User: The target is a sporulation protein from Bacillaceae.

Target sequence: MNQPLLYVREILAGHTESKFGKEIYSKLTNSGHDTEEYFVRSLSGEEMYYLNSILAEAIDYANQEKDDERSRQLNAVYELLTI

Starting antibody Fv, each chain numbered sequentially (H: heavy, L: light, target residues unprefixed): VH: EVQLVESGGGLVKPGGSLRLSCAASGFTVSIYWTNWVRQAPGKGLEWVGRIKSRLHRKPTDYAAPVKGRFTISRDDSKNTLYLQMNSLKSEDTAVYYCTTVEIHPDDGTIASYWGQGTLVTVSS VL: QSVLTQPPSVSGAPGQRVTISCTGSSSLADDQSILYWYQQLPGTAPKLIIYGASGRESGVPDRFSASKSGPSASLAITGLQAEDEADYYCQSGNLRLPDANVFGTGTKVTVL

Predicted structure:
């Protein structure tokens, strides 16, 4: 699991009480995804919407805290949710 | 409670310009995605464009018929979206809606919210 | 330019079943697209009724159901009632592919 996906896993670990959070976490942890693109392409439409919303808030928070590394790593996945 | 209110519609001549507003409450427009959708009188719904969160490298997308003429923007201090319409044509005559989709974090359900719309008439 | 085609109108007597097809866009075949169905009563904004595989807005009766298979989708209304008389639109929603965000042409449901 590459570094951007490790950052996303950390975020998802806080959302496993929800249906989509649990499903996305399981997809991330149970498969040998080598790239962010392969992971994103494995998601359903609803999972795409859910991940988009939680990453947007997480990145906004990282920027407020001036955590540039965390922001960059989360954005590597976030930008793949659209063209 | 999510609420969207459009304003700024009216009568304008072909080639003219008009700016619509979408005032939002119950969600933060700078983080969530919002769409403009239009409906010509007696016709169907047509997607016009969207504004994504301020975090995206490419913040807006437009339908082909309006690309280059319409611009979607946001004022975060007012929690308000704008649709700037330039070079208006008669085929732009429609009720314009702003609308958003929200995912409830507890159960992952999707909700869609619409304003009541504002009428734009492009006529000589 | 993608277009979702619906029949212009369908009709049925009270208690009957009607179906509304929604076809003609590759966006429906994409595994990451969500299908939405809206009801629009005269003079009002559209209201979401069904989304995705099993999503349903609060207060929408069980007699409304939807299905999607590849490039094809349908909305079914069983036990048709007078209050179901409205315009109905399908919409393909795709976060990743902006050209896939299209509405259907609309269907007027008439209750005889």
């Amino acid at each position: 699991m590459n570094q951007p996906l490790l950052y996303v896993r950390e975020i998802l670990a806080g959302h496993t009480e929800s249906k989509f959070g649990k499903e996305i976490y399981s997809k991330l942890t149970n498969s040998g995804h080598d790239t962010e693109e392969y992971f994103v392409r494995s998601l359903s439409g609803e999972e795409m919407y859910y991940l988009n919303s939680i990453l947007a808030e997480a990145i906004d928070y990282a920027n407020q805290e001036k955590d540039d590394e965390r922001s960059r790593q989360l954005n590597a996945v976030y930008e793949l949710l659209t063209i | 409670e999510v609420q969207l209110v459009e304003s700024g519609g009216g009568l304008v001549k072909p080639g003219g310009s008009l700016r619509l507003s979408c005032a939002a409450s119950g969600f933060t427009v700078s983080i969530y995605w919002t769409n403009w959708v239009r409906q010509a009188p007696g016709k169907g719904l047509e997607w016009v464009g969207r504004i994504k969160s301020r975090l995206h490298r490419k913040p807006t997308d437009y339908a082909a018929p309006v690309k280059g003429r319409f611009t979607i923007s946001r004022d975060d201090s007012k929690n308000t979206l704008y649709l700037q319409m330039n070079s208006l044509k008669s085929e732009d005559t429609a009720v314009y809606y702003c609308t958003t989709v929200e995912i409830h974090p507890d159960d992952g359900t999707i909700a869609s919210y619409w304003g009541q719309g504002t009428l734009v008439t492009v006529s000589s | 330019q993608s277009v979702l085609t619906q029949p212009p109108s369908v009709s049925g007597a009270p208690g009957q079943r009607v179906t509304i097809s929604c076809t003609g866009s590759s966006s429906l075949a994409d595994d990451q697209s969500i299908l939405y169905w809206y009801q629009q009563l005269p003079g009002t904004a559209p209201k979401l009724i069904i989304y995705g595989a099993s999503g349903r807005e609060s207060g929408v009766p069980d007699r409304f159901s939807a299905s999607k298979s590849g490039p094809s989708a349908s909305l079914a209304i069983t036990g048709l009632q007078a209050e179901d008389e409205a315009d109905y639109y399908c919409q393909s929603g795709n976060l990743r592919l902006p050209d896939a965000n299209v509405f259907g042409t609309g269907t007027k449901v008439t209750v005889l």

Expert: Every structure and binding effect here is a computational prediction, not a measurement.

User: Is it true that H:Y32N, H:I103R, L:G52K and L:R96I together would leave binding unaffected?

Expert: No, predicted binding drops sharply. Originally, H:Tyr32 hydrogen-bonds to Glu57, H:Ile103 rests on Tyr49 and Tyr50, L:Gly52 grazes Glu46, and L:Arg96 makes backbone hydrogen bonds with Leu81 and Ile83. The mutant cannot be placed reliably, so the cause is unresolved.

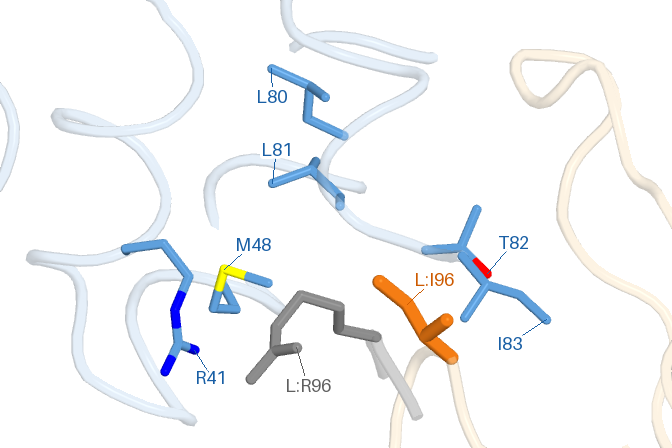
L:R96I overlaid on the parent pose near Arg41, Leu81 and Ile83, with the old side chain gray, the new orange and target residues blue. These views use one predicted model apiece and draw its polar contacts as dashes; the text follows the consensus of the predictions, so the two can differ.

User: Say whether H:L55V with L:R96M raises binding.

Expert: It doesn't; it lowers predicted binding. In CDR-H2, H:Val55 keeps leucine's contacts with Ala56, Ile59 and Tyr78 and adds Asp60. In CDR-L3, L:Met96 meets Met48 and Leu81 but lacks arginine's backbone bonds, which may matter more than escaping the like charge of Arg41.

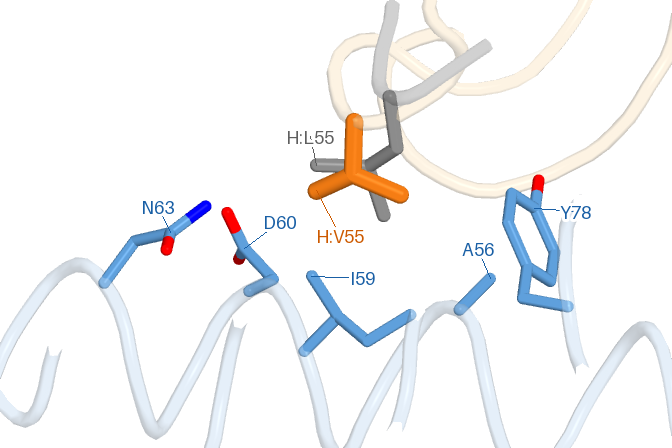
H:L55V beside Ala56, Ile59, Asp60 and Tyr78.

User: Estimate whether L:R96T alone improves, impairs, or maintains binding.

Expert: It likely impairs binding severely. No dependable pose emerges. A short, branched threonine perhaps cannot replace arginine's long side chain in seating this loop against the target's C-terminus.

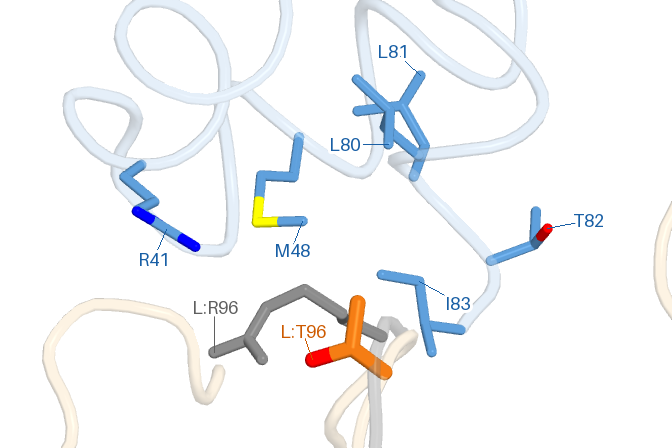
L:R96T near Arg41, Met48, Leu81 and Ile83.

User: Is the effect of H:L55F with H:I103V on affinity positive, negative, or null?

Expert: Positive, as predicted, and this mutant becomes the parent sequence. H:Phe55 trades Ala56 for Asp60 while keeping Ile59 and Tyr78. In CDR-H3, the smaller H:Val103 keeps Tyr50 and shifts from Tyr49 to Ser53. Both remain hydrophobic, and either could be responsible.

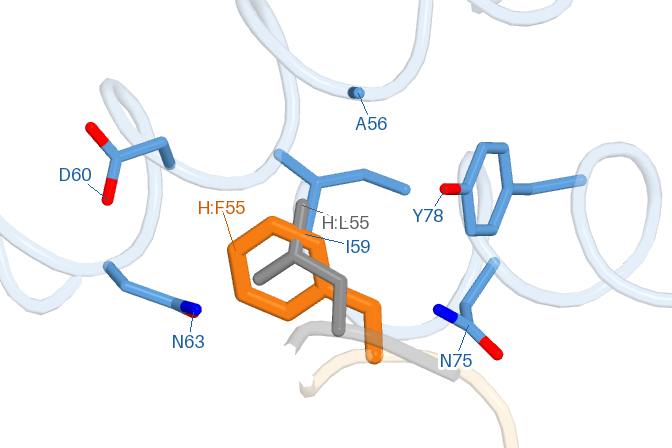
H:L55F beside Ile59, Asp60 and Tyr78.

User: Is it true that H:I110F would leave binding unaffected?

Expert: No, predicted binding rises, and the mutation is carried forward. H:Ile110 in CDR-H3 has no lasting target contact, whereas phenylalanine reaches Tyr49. Ring-against-ring packing plausibly outweighs L:Ile34 losing touch with Gly45.

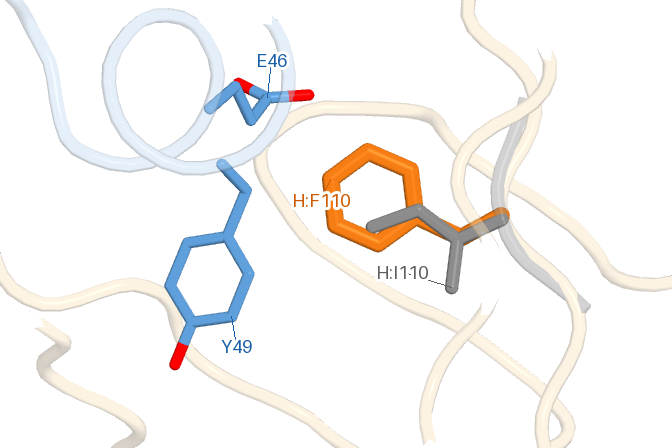
H:I110F near Glu46 and Tyr49.

User: Say whether the reversion H:F55L raises binding.

Expert: It doesn't; predicted binding falls, so phenylalanine stays. Leucine regains Ala56 but loses Asp60. Among other shifts, hydrogen bonds from H:Ser53 to Tyr78 and H:His56 to Glu79 disappear. The larger ring seems to support this loop better here.

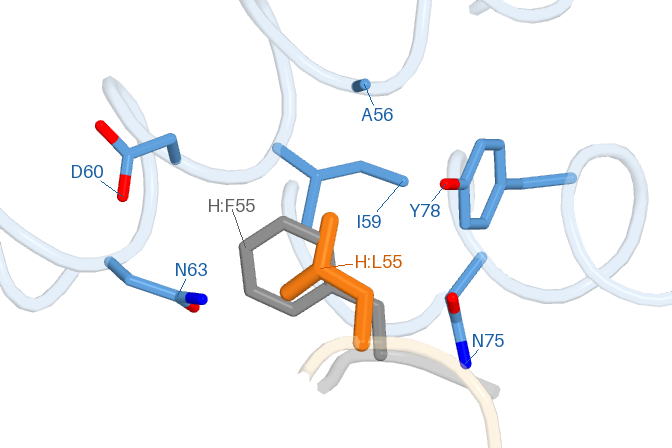
H:F55L beside Ala56, Ile59, Asp60 and Tyr78.

User: Estimate whether H:P105M with H:D106H improves, impairs, or maintains binding.

Expert: It likely maintains binding, and the parent sequence stands. In CDR-H3, H:Met105 keeps proline's backbone bond to Tyr50 and extends its packing from Ile54 to Ser53 and Glu57. Position H:106 stays peripheral, near Ser18. Losing the hydrogen bond from H:His56 to Tyr78 may offset the added contact.

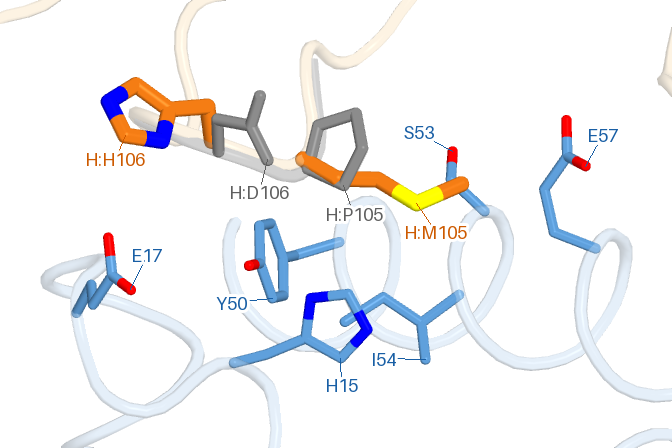
H:P105M and H:D106H near Glu17, Tyr50, Ile54 and Glu57.

User: Is the effect of H:F55L, H:V101I, H:E102L and L:D99E on affinity positive, negative, or null?

Expert: Positive in the prediction, making this the parent sequence. H:Val101 has no stable contact by now, while the longer H:Ile101 lies against Tyr49 and bonds to it through the backbone. H:Phe110 also gains Phe20. H:Leu55 again swaps Asp60 for Ala56, and H:102 and L:99 stay off the target. Since H:F55L alone is unfavorable, the gain probably involves the others, perhaps H:Ile101, though none is isolated.

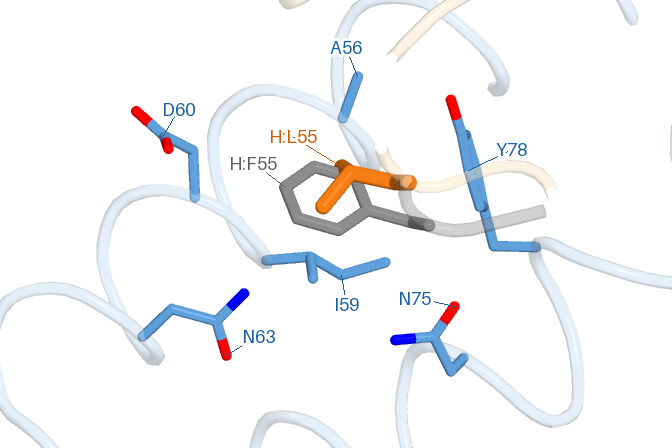
H:F55L near Ala56, Ile59 and Tyr78.

User: Is it true that L:N94H with L:A100G would leave binding unaffected?

Expert: Yes, predicted binding is essentially unaffected, and neither is kept. These CDR-L3 positions make no persistent target contact before or after, which probably explains the tolerance.

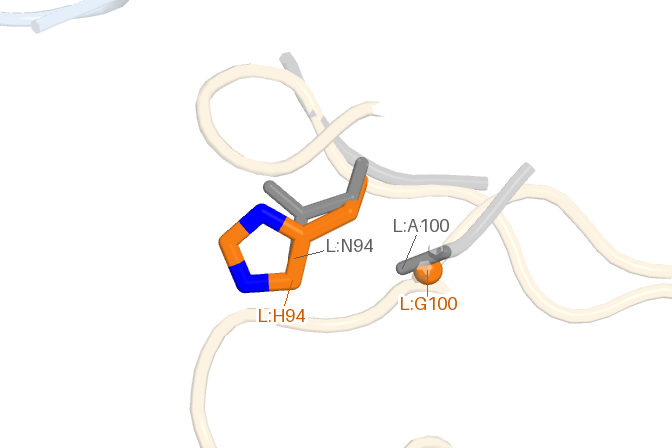
L:N94H and L:A100G, with no target residue close enough to draw.

User: Say whether H:L55W, L:D31R, L:S33L and L:G52K together raise binding.

Expert: They don't; predicted binding falls steeply. H:Trp55 keeps leucine's partners and adds Asp60, but H:His56 loses its bond to Tyr78. The three light-chain positions originally just skim the Ser44 to Glu46 stretch. L:Leu33 loses that touch, L:Arg31 gains bonds to the target backbone but approaches Lys27, and L:Lys52 meets Glu46 but approaches Lys19. Charge repulsion may contribute.

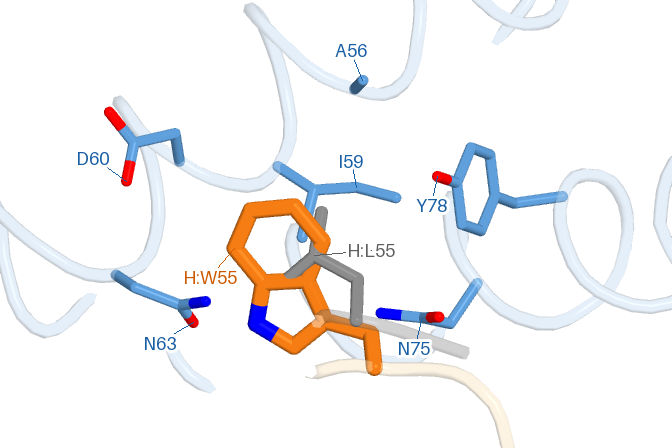
H:L55W beside Ala56, Ile59, Asp60 and Tyr78.

User: Estimate whether H:V103A, H:H104V, H:D106L and H:G108I together improve, impair, or maintain binding.

Expert: They likely impair it greatly. H:Ala103 retains Tyr50 but loses valine's Tyr49 and Ser53 contacts. H:Val104 and H:Leu106 lose their predecessors' faint contacts, and H:Ile108 presses on Lys19. Thinner packing and losing a flexible glycine in CDR-H3 are both plausible causes.

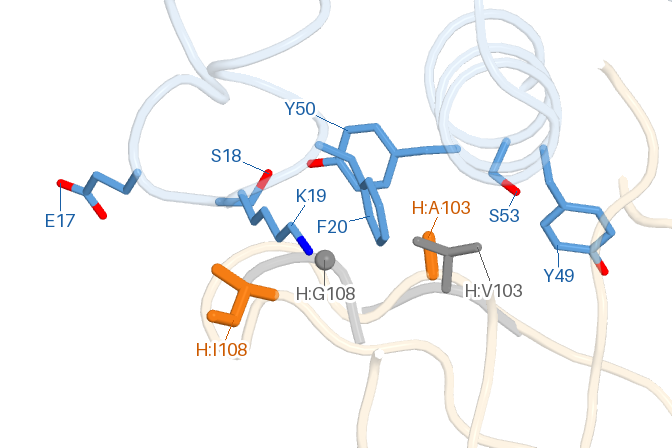
H:V103A and H:G108I near Lys19, Tyr49, Tyr50 and Ser53.

User: Is the effect of L:A53D on affinity positive, negative, or null?

Expert: Null, as modelled, so alanine stays. This CDR-L2 residue bonds to Glu46 through its backbone, which aspartate preserves. The added negative charge near Glu46 appears tolerated.

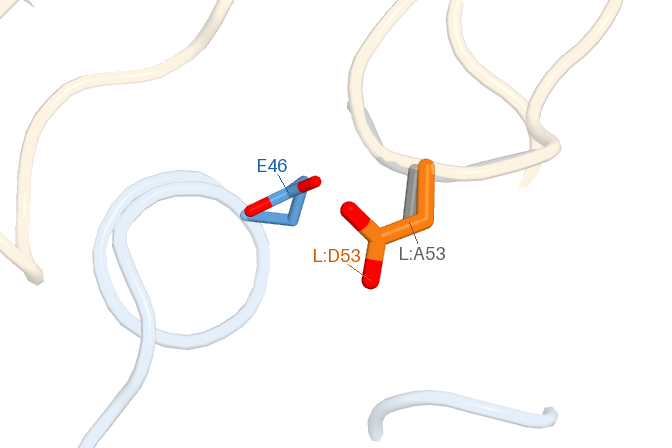
L:A53D beside Glu46.

User: Is it true that H:P105M, H:D106P, L:L95Q and L:R96K would leave binding unaffected?

Expert: No, predicted binding drops heavily. H:105 and H:106 leave the target, giving up the backbone bond to Tyr50, and H:Tyr32 loses Glu57. L:Gln95 adds hydrogen bonds but loses leucine's packing on Asn52 and Leu81, while L:Lys96 loses Ile83. H:P105M is tolerated in an earlier mutant, so suspicion falls on the other three.

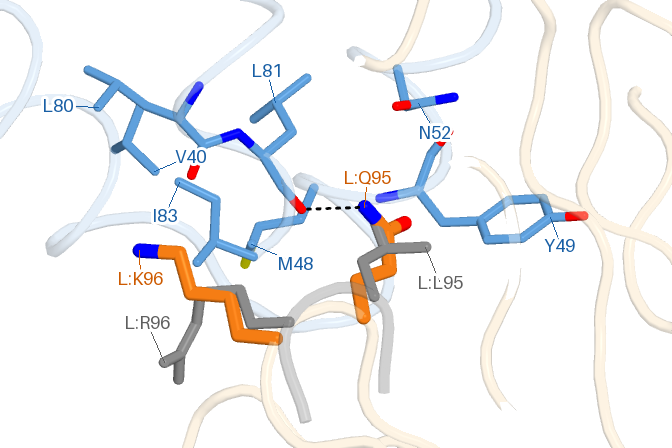
L:L95Q and L:R96K among Met48, Tyr49, Leu81 and Ile83.

User: Say whether H:S53D with L:S33W raises binding.

Expert: It doesn't; predicted binding is far lower. H:Asp53 hydrogen-bonds to Asn52 and Tyr78, where serine only brushes Tyr78. L:Trp33, like serine, hardly reaches the target. Elsewhere, H:Ile31 loses Asp60 and L:Ala53 loses Glu46. Burying a charge or accommodating a bulky ring may be costly, but the contacts don't clearly explain so large a drop.

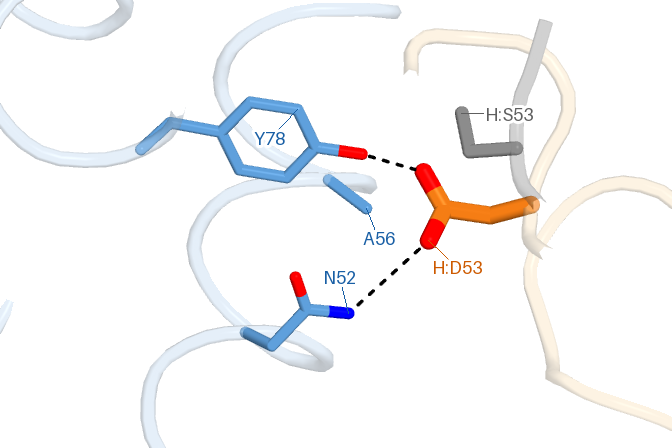
H:S53D near Asn52, Ala56 and Tyr78.

User: Estimate whether H:L55D, H:R57L, H:D107N and L:A53H together improve, impair, or maintain binding.

Expert: They likely impair it. H:Asp55 abandons the largely hydrophobic Ala56, Ile59 and Tyr78 patch, H:Leu57 cannot make arginine's salt bridge to Glu79, and H:Arg54 loses its bridge to Asp60. H:Asn107 and L:His53 keep the previous contacts, so the CDR-H2 mutations are the likelier cause.

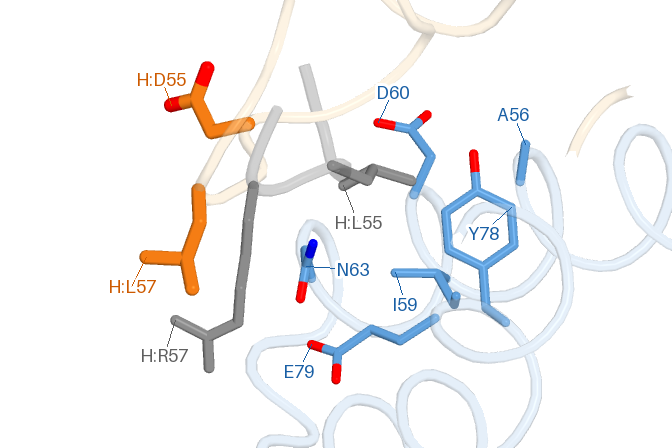
H:L55D and H:R57L near Ile59, Asp60, Tyr78 and Glu79.

User: Is the effect of L:Q32H on affinity positive, negative, or null?

Expert: Predicted to be null, so glutamine stays. In CDR-L1, histidine keeps the Met48 contact and the bond to Leu43's backbone, while the bond to Val40's backbone moves to Arg41's. Either polar side chain seems able to serve.

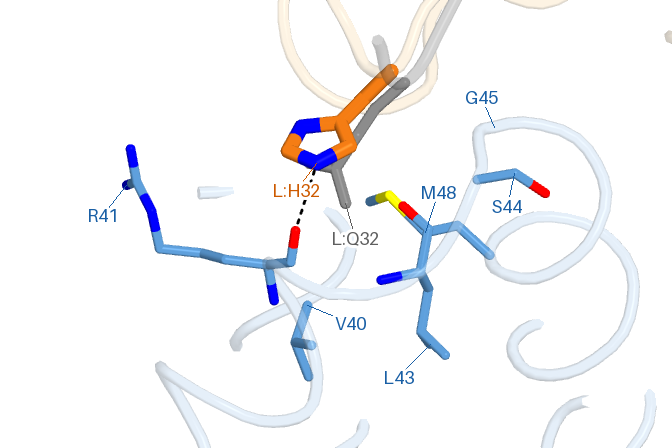
L:Q32H near Val40, Arg41, Leu43 and Met48.

User: Which design comes out best, and what does this target want?

Expert: The best carries H:V101I, H:E102L, H:I103V, H:I110F and L:D99E, with leucine back at H:55. Its modelled interface is confident, and it is predicted to bind far better than the starting antibody.

Final sequence: VH: EVQLVESGGGLVKPGGSLRLSCAASGFTVSIYWTNWVRQAPGKGLEWVGRIKSRLHRKPTDYAAPVKGRFTISRDDSKNTLYLQMNSLKSEDTAVYYCTTILVHPDDGTFASYWGQGTLVTVSS VL: QSVLTQPPSVSGAPGQRVTISCTGSSSLADDQSILYWYQQLPGTAPKLIIYGASGRESGVPDRFSASKSGPSASLAITGLQAEDEADYYCQSGNLRLPEANVFGTGTKVTVL

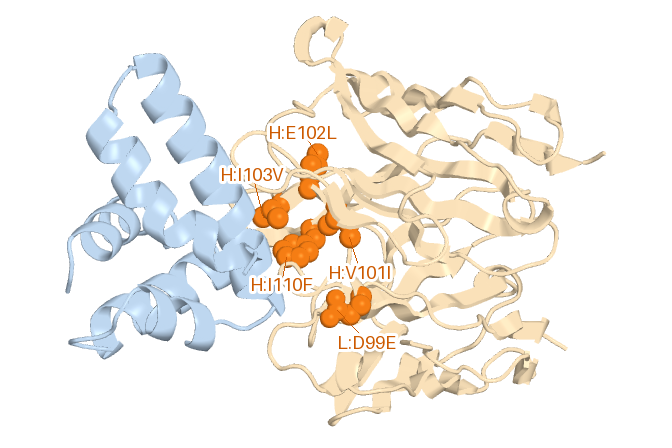
The final complex, with the target pale blue, the binder pale orange and side chains that differ from the start as orange spheres.

The predictions favor hydrophobic coverage of Tyr49 and Tyr50 by H:Ile101, H:Val103 and the aromatic H:Phe110, helped by L:Ile34 and L:Leu95. At H:55 they favor leucine or phenylalanine against Ile59 and Tyr78. They also favor keeping arginine at L:96, by the target's C-terminus, despite nearby Arg41.

Around this core, the best design pairs H:Arg54 with Asp60, H:Arg57 with Glu79 and H:Tyr32 with Glu57, while L:32 accepts glutamine or histidine as a hydrogen-bond donor.

The clearest thing to avoid is threonine at L:96. With less certainty, because these mutations come in groups, the predictions disfavor other replacements there, aspartate at H:53 or H:55, alanine at H:103, bulk at L:33 and positive charge near Lys19 or Lys27.